# A nanobody at a tryptophan loop of a DUF4174 protein

A loop tryptophan, flanked by an arginine and a glutamate, marked the binding site on the target, a DUF4174 domain-containing protein from Aquimarina. The binder was a nanobody (VHH). Every structure and every effect on binding described here was computed, not measured.

Target sequence: MKTLILLLTMLPIVSFSQDLDKHRWEDRLILVLADSYKNPKLVKQLKQFKNKSKSLEDRKLIVYQITPNSYQTGIDKNTSTKSNAVYKVYNPSNEDFKIILIGLDGSIKLKSNKVLLSTQIFDQIDQMPMRRQELRIKN

Starting binder: QLQLVESGGGLVQAGGSLRLSCTASGSTGNMGWFRQGPGKEREFVAVITERGNNLYYVDSVKGRFTISRDNAKNTLYLQMNSLKSEDTAVYYCAAFRRRASSTDYWGKGTRVTVSS

Modelled complex:
Amino acid sequence: MKTLILLLTMLPIVSFSQDLDKHRWEDRLILVLADSYKNPKLVKQLKQFKNKSKSLEDRKLIVYQITPNSYQTGIDKNTSTKSNAVYKVYNPSNEDFKIILIGLDGSIKLKSNKVLLSTQIFDQIDQMPMRRQELRIKN
Amino acid sequence: QLQLVESGGGLVQAGGSLRLSCTASGSTGNMGWFRQGPGKEREFVAVITERGNNLYYVDSVKGRFTISRDNAKNTLYLQMNSLKSEDTAVYYCAAFRRRASSTDYWGKGTRVTVSS
């Protein structure tokens, strides 16, 4: 019964939402979690990514906007997917605003309850081993 | 229940080569190699996507190790060249879920010992 301790040797198995499993080893994720799509910090965070599509694509970044009852892909208005599971996984304490960077391996690389500059996020990614490998292939 | 069986480990002199294989009992998704050296945490070695279009390596093995796969045989490979004593570890095969469970599949490991 207490053999569940053996599972800790595989940590971190981040509680990766089933909805997001398709991204593992394919994309990096920026999760912007808030109480609504109109939350001022969410809106301000998305503005950091305006006119940055090349920089996002180059880093394989996919942005998600996530509320308690639904999520959307992208920085613009889009079709919502009903789900409470993604929000509960990544914001269980129900903070007002949260931004999370998820790496290719599915683990959390950065999280903050404050709005981050796009350059802060890009610089963090650019120091990662797999990102440096991508940059060396491009030369 | 997906099963992964590694083979090809053994004792080799520094500078030598080994080829690891991992056969899966069925269709997989993205697959990779991890290793755990003495007294160390398990570390990422290499990953290959299901279609083979993306490959990533840990910096310490880049240029020396090559990951590949044969999807017709459900088999993952790791060609290890120019082996160093630091490569001594138990090497684990992993298969990553695309959809369902948060649980990855792991092999039992194969031991690689690099002697000086």

Numbering is sequential along each chain, not by an antibody scheme. In the starting model, binder N30, F44, V47 and F96 surrounded that tryptophan, target W25. Binder Y56 lay against target L104, M130 and E134, while binder D104 and D59 formed salt bridges with target R24 and R136, respectively. Each trial mutated the running best binder.

## The binder's CDR3 loop

In trial 1, the predicted effect of R97P with S101G was to strengthen binding. Binder position 97 had no steady target contact before or after. S101 had grazed target D21, and the glycine grazed Q18 as well. The pose shifted, giving binder N30 a hydrogen bond to target E26 and costing binder D59 its salt bridge. Proline restricts a backbone and glycine frees it, so the pair may have reshaped the loop. Both mutations were carried forward.

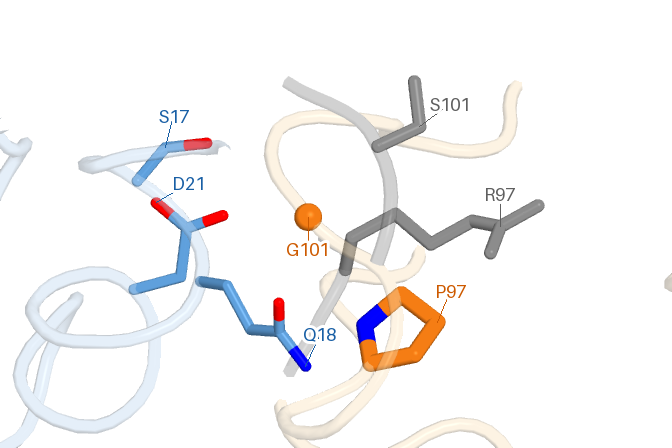
R97P and S101G are shown near target S17, Q18 and D21, with old side chains gray, new ones orange and target residues blue. These views use one predicted model apiece and draw its polar contacts as dashes; the description keeps to bonds found in a majority of the models.

## The patch at target L104, M130 and E134

The computed binding call for trial 2, N30W with Y56N, was a large loss. Binder N30 had rested on target W25 and hydrogen-bonded to E26 and the R24 backbone. Binder Y56 had covered target L104, M130 and E134, with a hydrogen bond to the glutamate. The variant could not be placed reliably, so its contacts were unknown. Added bulk at 30, lost bulk at 56, or both could have been responsible.

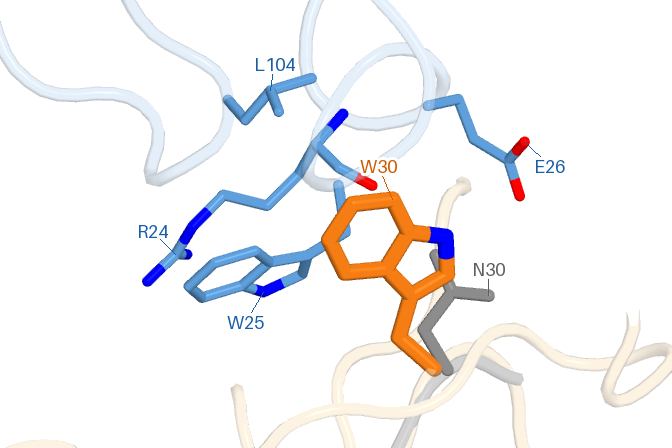
N30W is laid onto the earlier pose beside target R24, W25 and E26.

With Y56S alone, in trial 3, the binder was expected to bind far less strongly. No dependable pose emerged. Serine keeps a hydroxyl, but was probably too short to cover target L104 and M130 or reach E134 as tyrosine had.

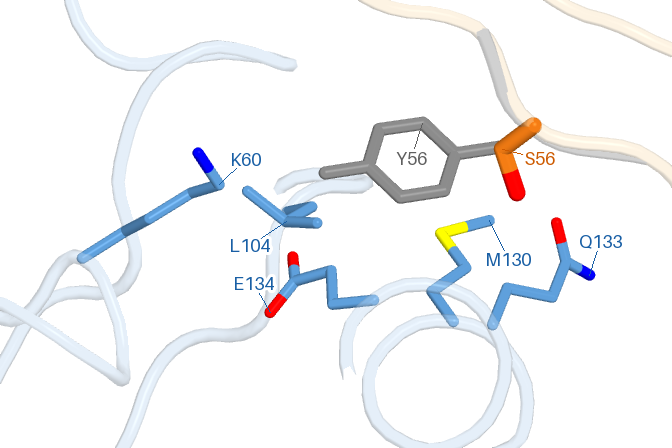
Y56S is laid onto the earlier pose beside target L104, M130 and E134.

The binder bearing N54S and Y56A, in trial 4, was predicted to stick far worse than the running best, and its placement was uncertain. Binder N54 had only brushed target K60, whereas alanine at 56 removed a well-packed ring. That made Y56A the likelier cause, though the two were not separated.

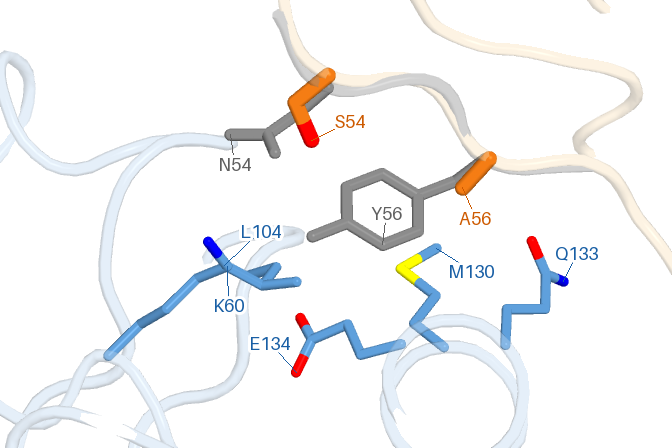
N54S and Y56A are laid onto the earlier pose near target K60, M130 and E134.

In trial 5, what Y56L with F96Y did to modelled binding was weaken it greatly. No trustworthy pose remained. Leucine kept position 56 hydrophobic but could not hydrogen-bond to target E134. Meanwhile, binder F96, which had leaned on target R24 and W25, gained a hydroxyl. Either change could have mattered.

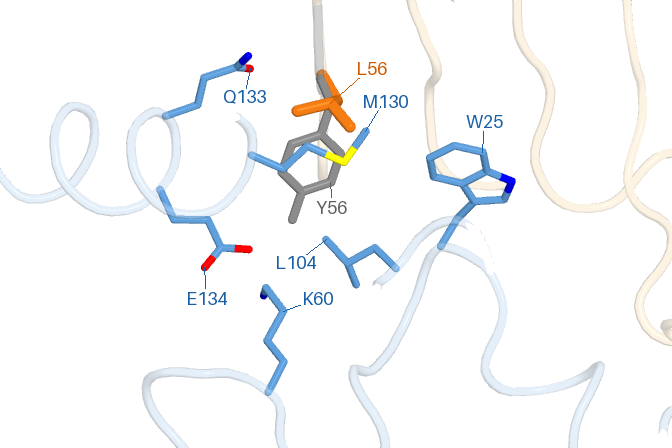
Y56L is laid onto the earlier pose among target W25, L104, M130 and E134.

## Target K22 and the binder's aromatic contacts

The computed call for R98G, in trial 6, was a gain in binding. Binder R98 had lain against target K22, while the glycine, in a shifted pose, only skimmed D21 and K22. Removing a positive charge beside a lysine may have relieved repulsion, or glycine may have let the loop settle differently. R98G joined the running best.

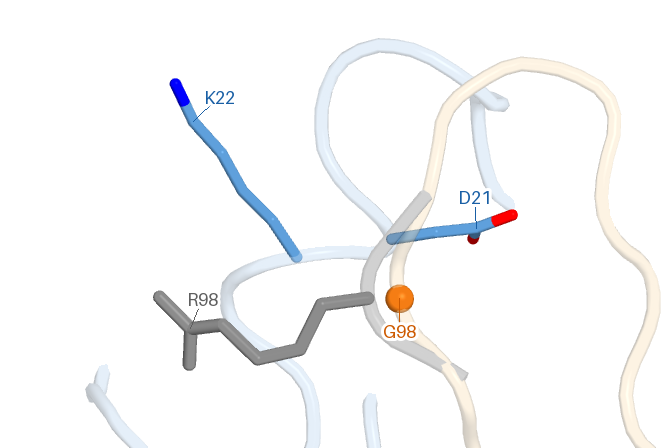
R98G is shown near target D21 and K22, with the old binder laid onto the new pose.

Given Y56F in trial 7, the binder was expected to hold the target far less strongly. The model offered no reliable pose, although only a hydroxyl had been removed. This suggested that covering target L104 and M130 with a ring was not enough, and that the hydrogen bond to E134 mattered too.

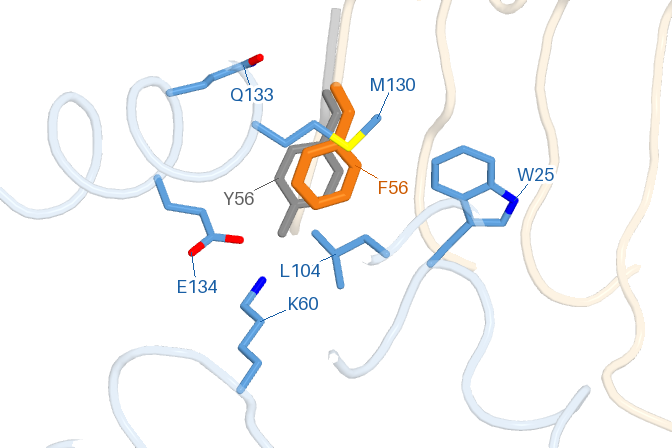
Y56F is shown with target L104, M130 and E134.

The binder bearing F96D, in trial 8, was predicted to stick far worse than the running best. Binder F96 had packed against target W25, and the variant had no convincing placement. A short, charged aspartate is costly to shield from water and was probably a poor partner for the indole ring.

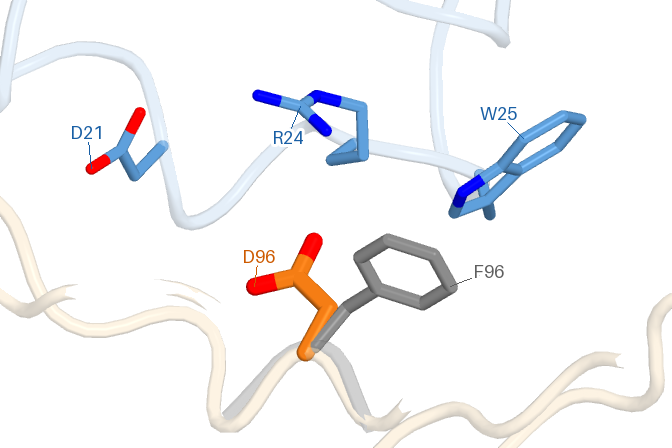
F96D is laid onto the earlier pose beside target D21, R24 and W25.

## Around target R24 and K60

In trial 9, the predicted effect of L55D with D104N was to weaken binding. Binder position 55 touched target Q133 only lightly, before and after. At binder 104, the salt bridge to target R24 gave way to glancing contact with D21 and R24. Binder K62 gained packing against target Q133. The lost charge pair may have contributed, but so may the new acid at 55.

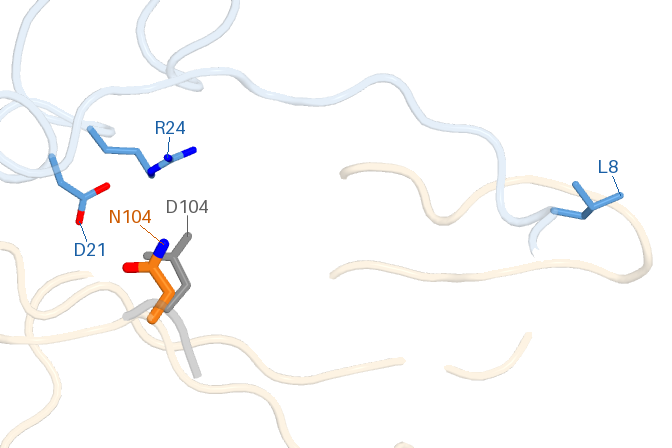
D104N is shown with target L8, D21 and R24.

The computed binding call for N54K, in trial 10, was a large loss, with no credible pose. The light contact between binder N54 and target K60 hardly explained an effect this big. Placing a longer, positive side chain near that lysine plausibly caused repulsion or crowding.

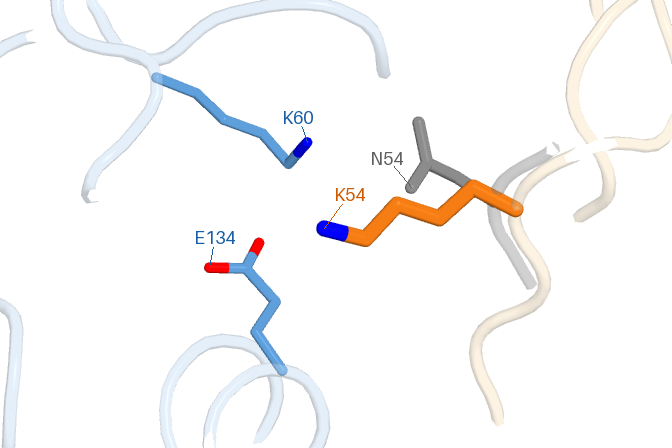
N54K is laid onto the earlier pose near target K60 and E134.

With N54Q and Y56I, in trial 11, the binder was expected to bind far less strongly. Its new contacts could not be established. Glutamine put no charge near target K60, but isoleucine lacked both the ring and the hydroxyl that had met the L104, M130 and E134 patch. That loss alone may have sufficed.

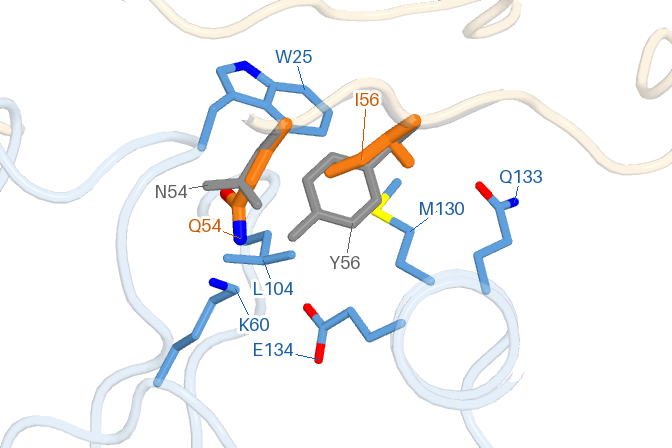
N54Q and Y56I are laid onto the earlier pose near target K60, L104, M130 and E134.

The binder bearing Y56M and G101R, in trial 12, was predicted to stick far worse than the running best, and its pose was unresolved. Methionine could not replace tyrosine's hydrogen bond to target E134. Arginine added bulk and charge where binder G101 had just brushed target Q18, so the cause remained ambiguous.

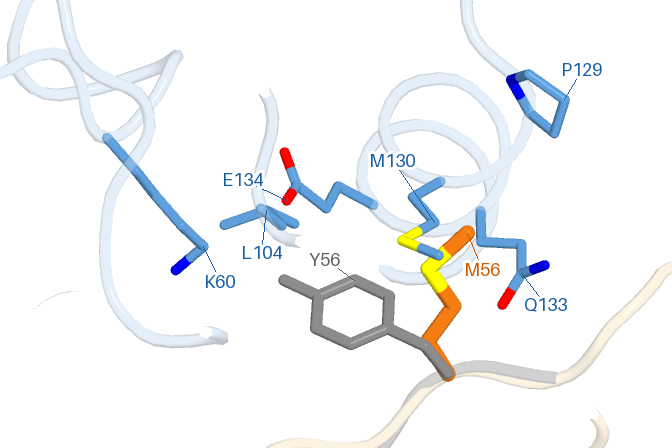
Y56M is laid onto the earlier pose beside target L104, P129, M130 and E134.

## The target loop from R24 to E26

In trial 13, what V47F with F96Y did to modelled binding was weaken it greatly. Binder V47 and F96 had both pressed against target W25, and the variant could not be positioned with confidence. Both mutations enlarged side chains, so one or both may have crowded the tryptophan.

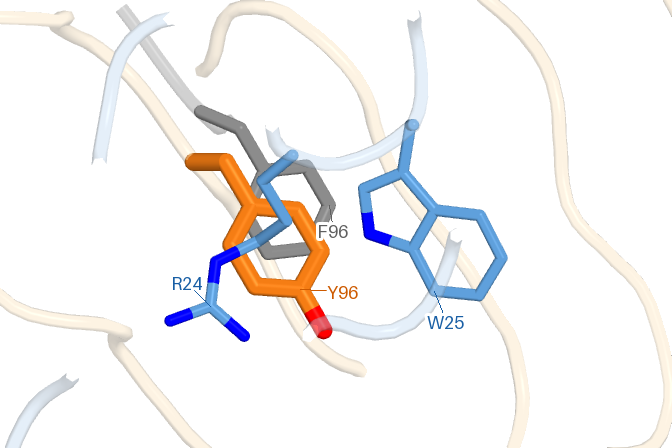
F96Y is shown with target R24 and W25.

The computed binding call for trial 14, G98D with D104Y, was a large loss, without a dependable pose. Tyrosine replaced the binder's salt-bridge partner for target R24 with a bulky ring. Aspartate put a charged side chain where binder G98 had skimmed target D21 and K22. Crowding at 104 or repulsion from D21 was possible, but neither was isolated.

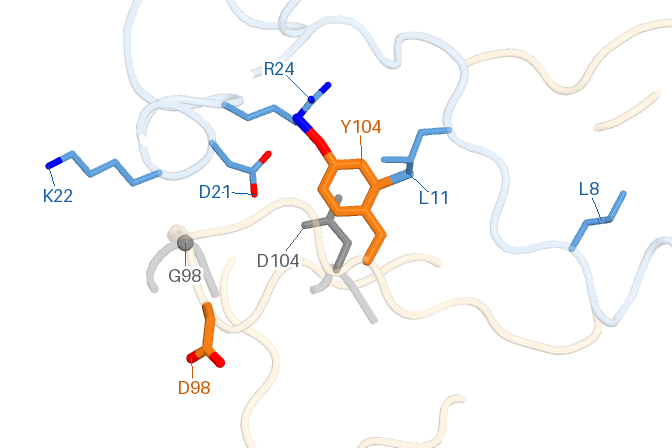
G98D and D104Y are shown with target D21, K22 and R24.

With N30P and D104T, in trial 15, the binder was expected to bind more strongly. Binder P30 gave up asparagine's hydrogen bonds and nestled against target W25 and E26, while binder T104 kept only faint contact with target R24. The pose shifted, bringing binder T49 back against target E26. Binder E50 gained a backbone hydrogen bond to E26, despite the closeness of their negative charges. A better fit along this loop may have outweighed the lost polar contacts, though neither mutation could be credited alone. Both were kept.

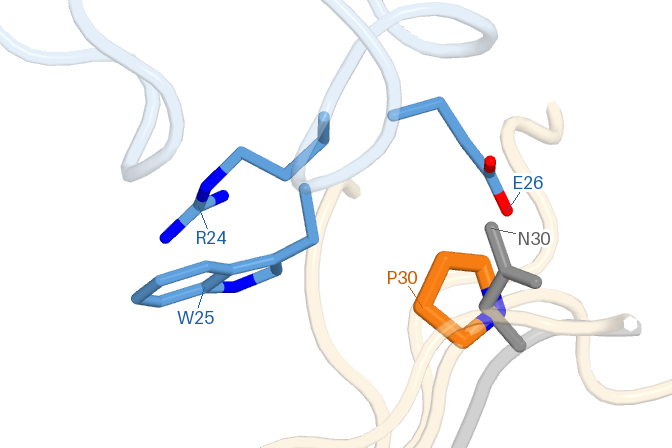
N30P is shown with target R24, W25 and E26.

## The interface as a whole

The best design carried N30P, R97P, R98G, S101G and D104T. Its predicted binding ranked far above that of the start, and its modelled interface was moderately confident.

Final binder: QLQLVESGGGLVQAGGSLRLSCTASGSTGPMGWFRQGPGKEREFVAVITERGNNLYYVDSVKGRFTISRDNAKNTLYLQMNSLKSEDTAVYYCAAFPGRAGSTTYWGKGTRVTVSS

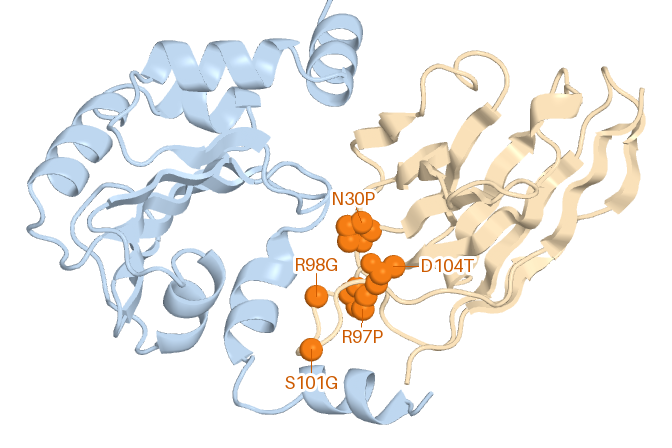
The final complex is shown with the target pale blue, the binder pale orange and side chains that differ from the start as orange spheres.

The predictions favored a hydrophobic surround for target W25, made of binder P30, F44, V47 and F96. They also favored tyrosine at binder 56, apparently for both its ring against target L104 and M130 and its hydrogen bond to E134. Binder T49 and E50 met target E26, and binder Y57 and K62 met target Q133, although these positions, like F44, were never varied.

In CDR3, the predictions favored glycine at 98 and the pairing of P97 with G101, all with little or no target contact. The salt bridge to target R24 was dispensable when binder T104 came with P30. The clearest binder changes to avoid were replacing Y56, putting aspartate at 96 and putting lysine at 54, near target K60. Larger side chains around target W25 also fared poorly, but were tried only alongside other mutations.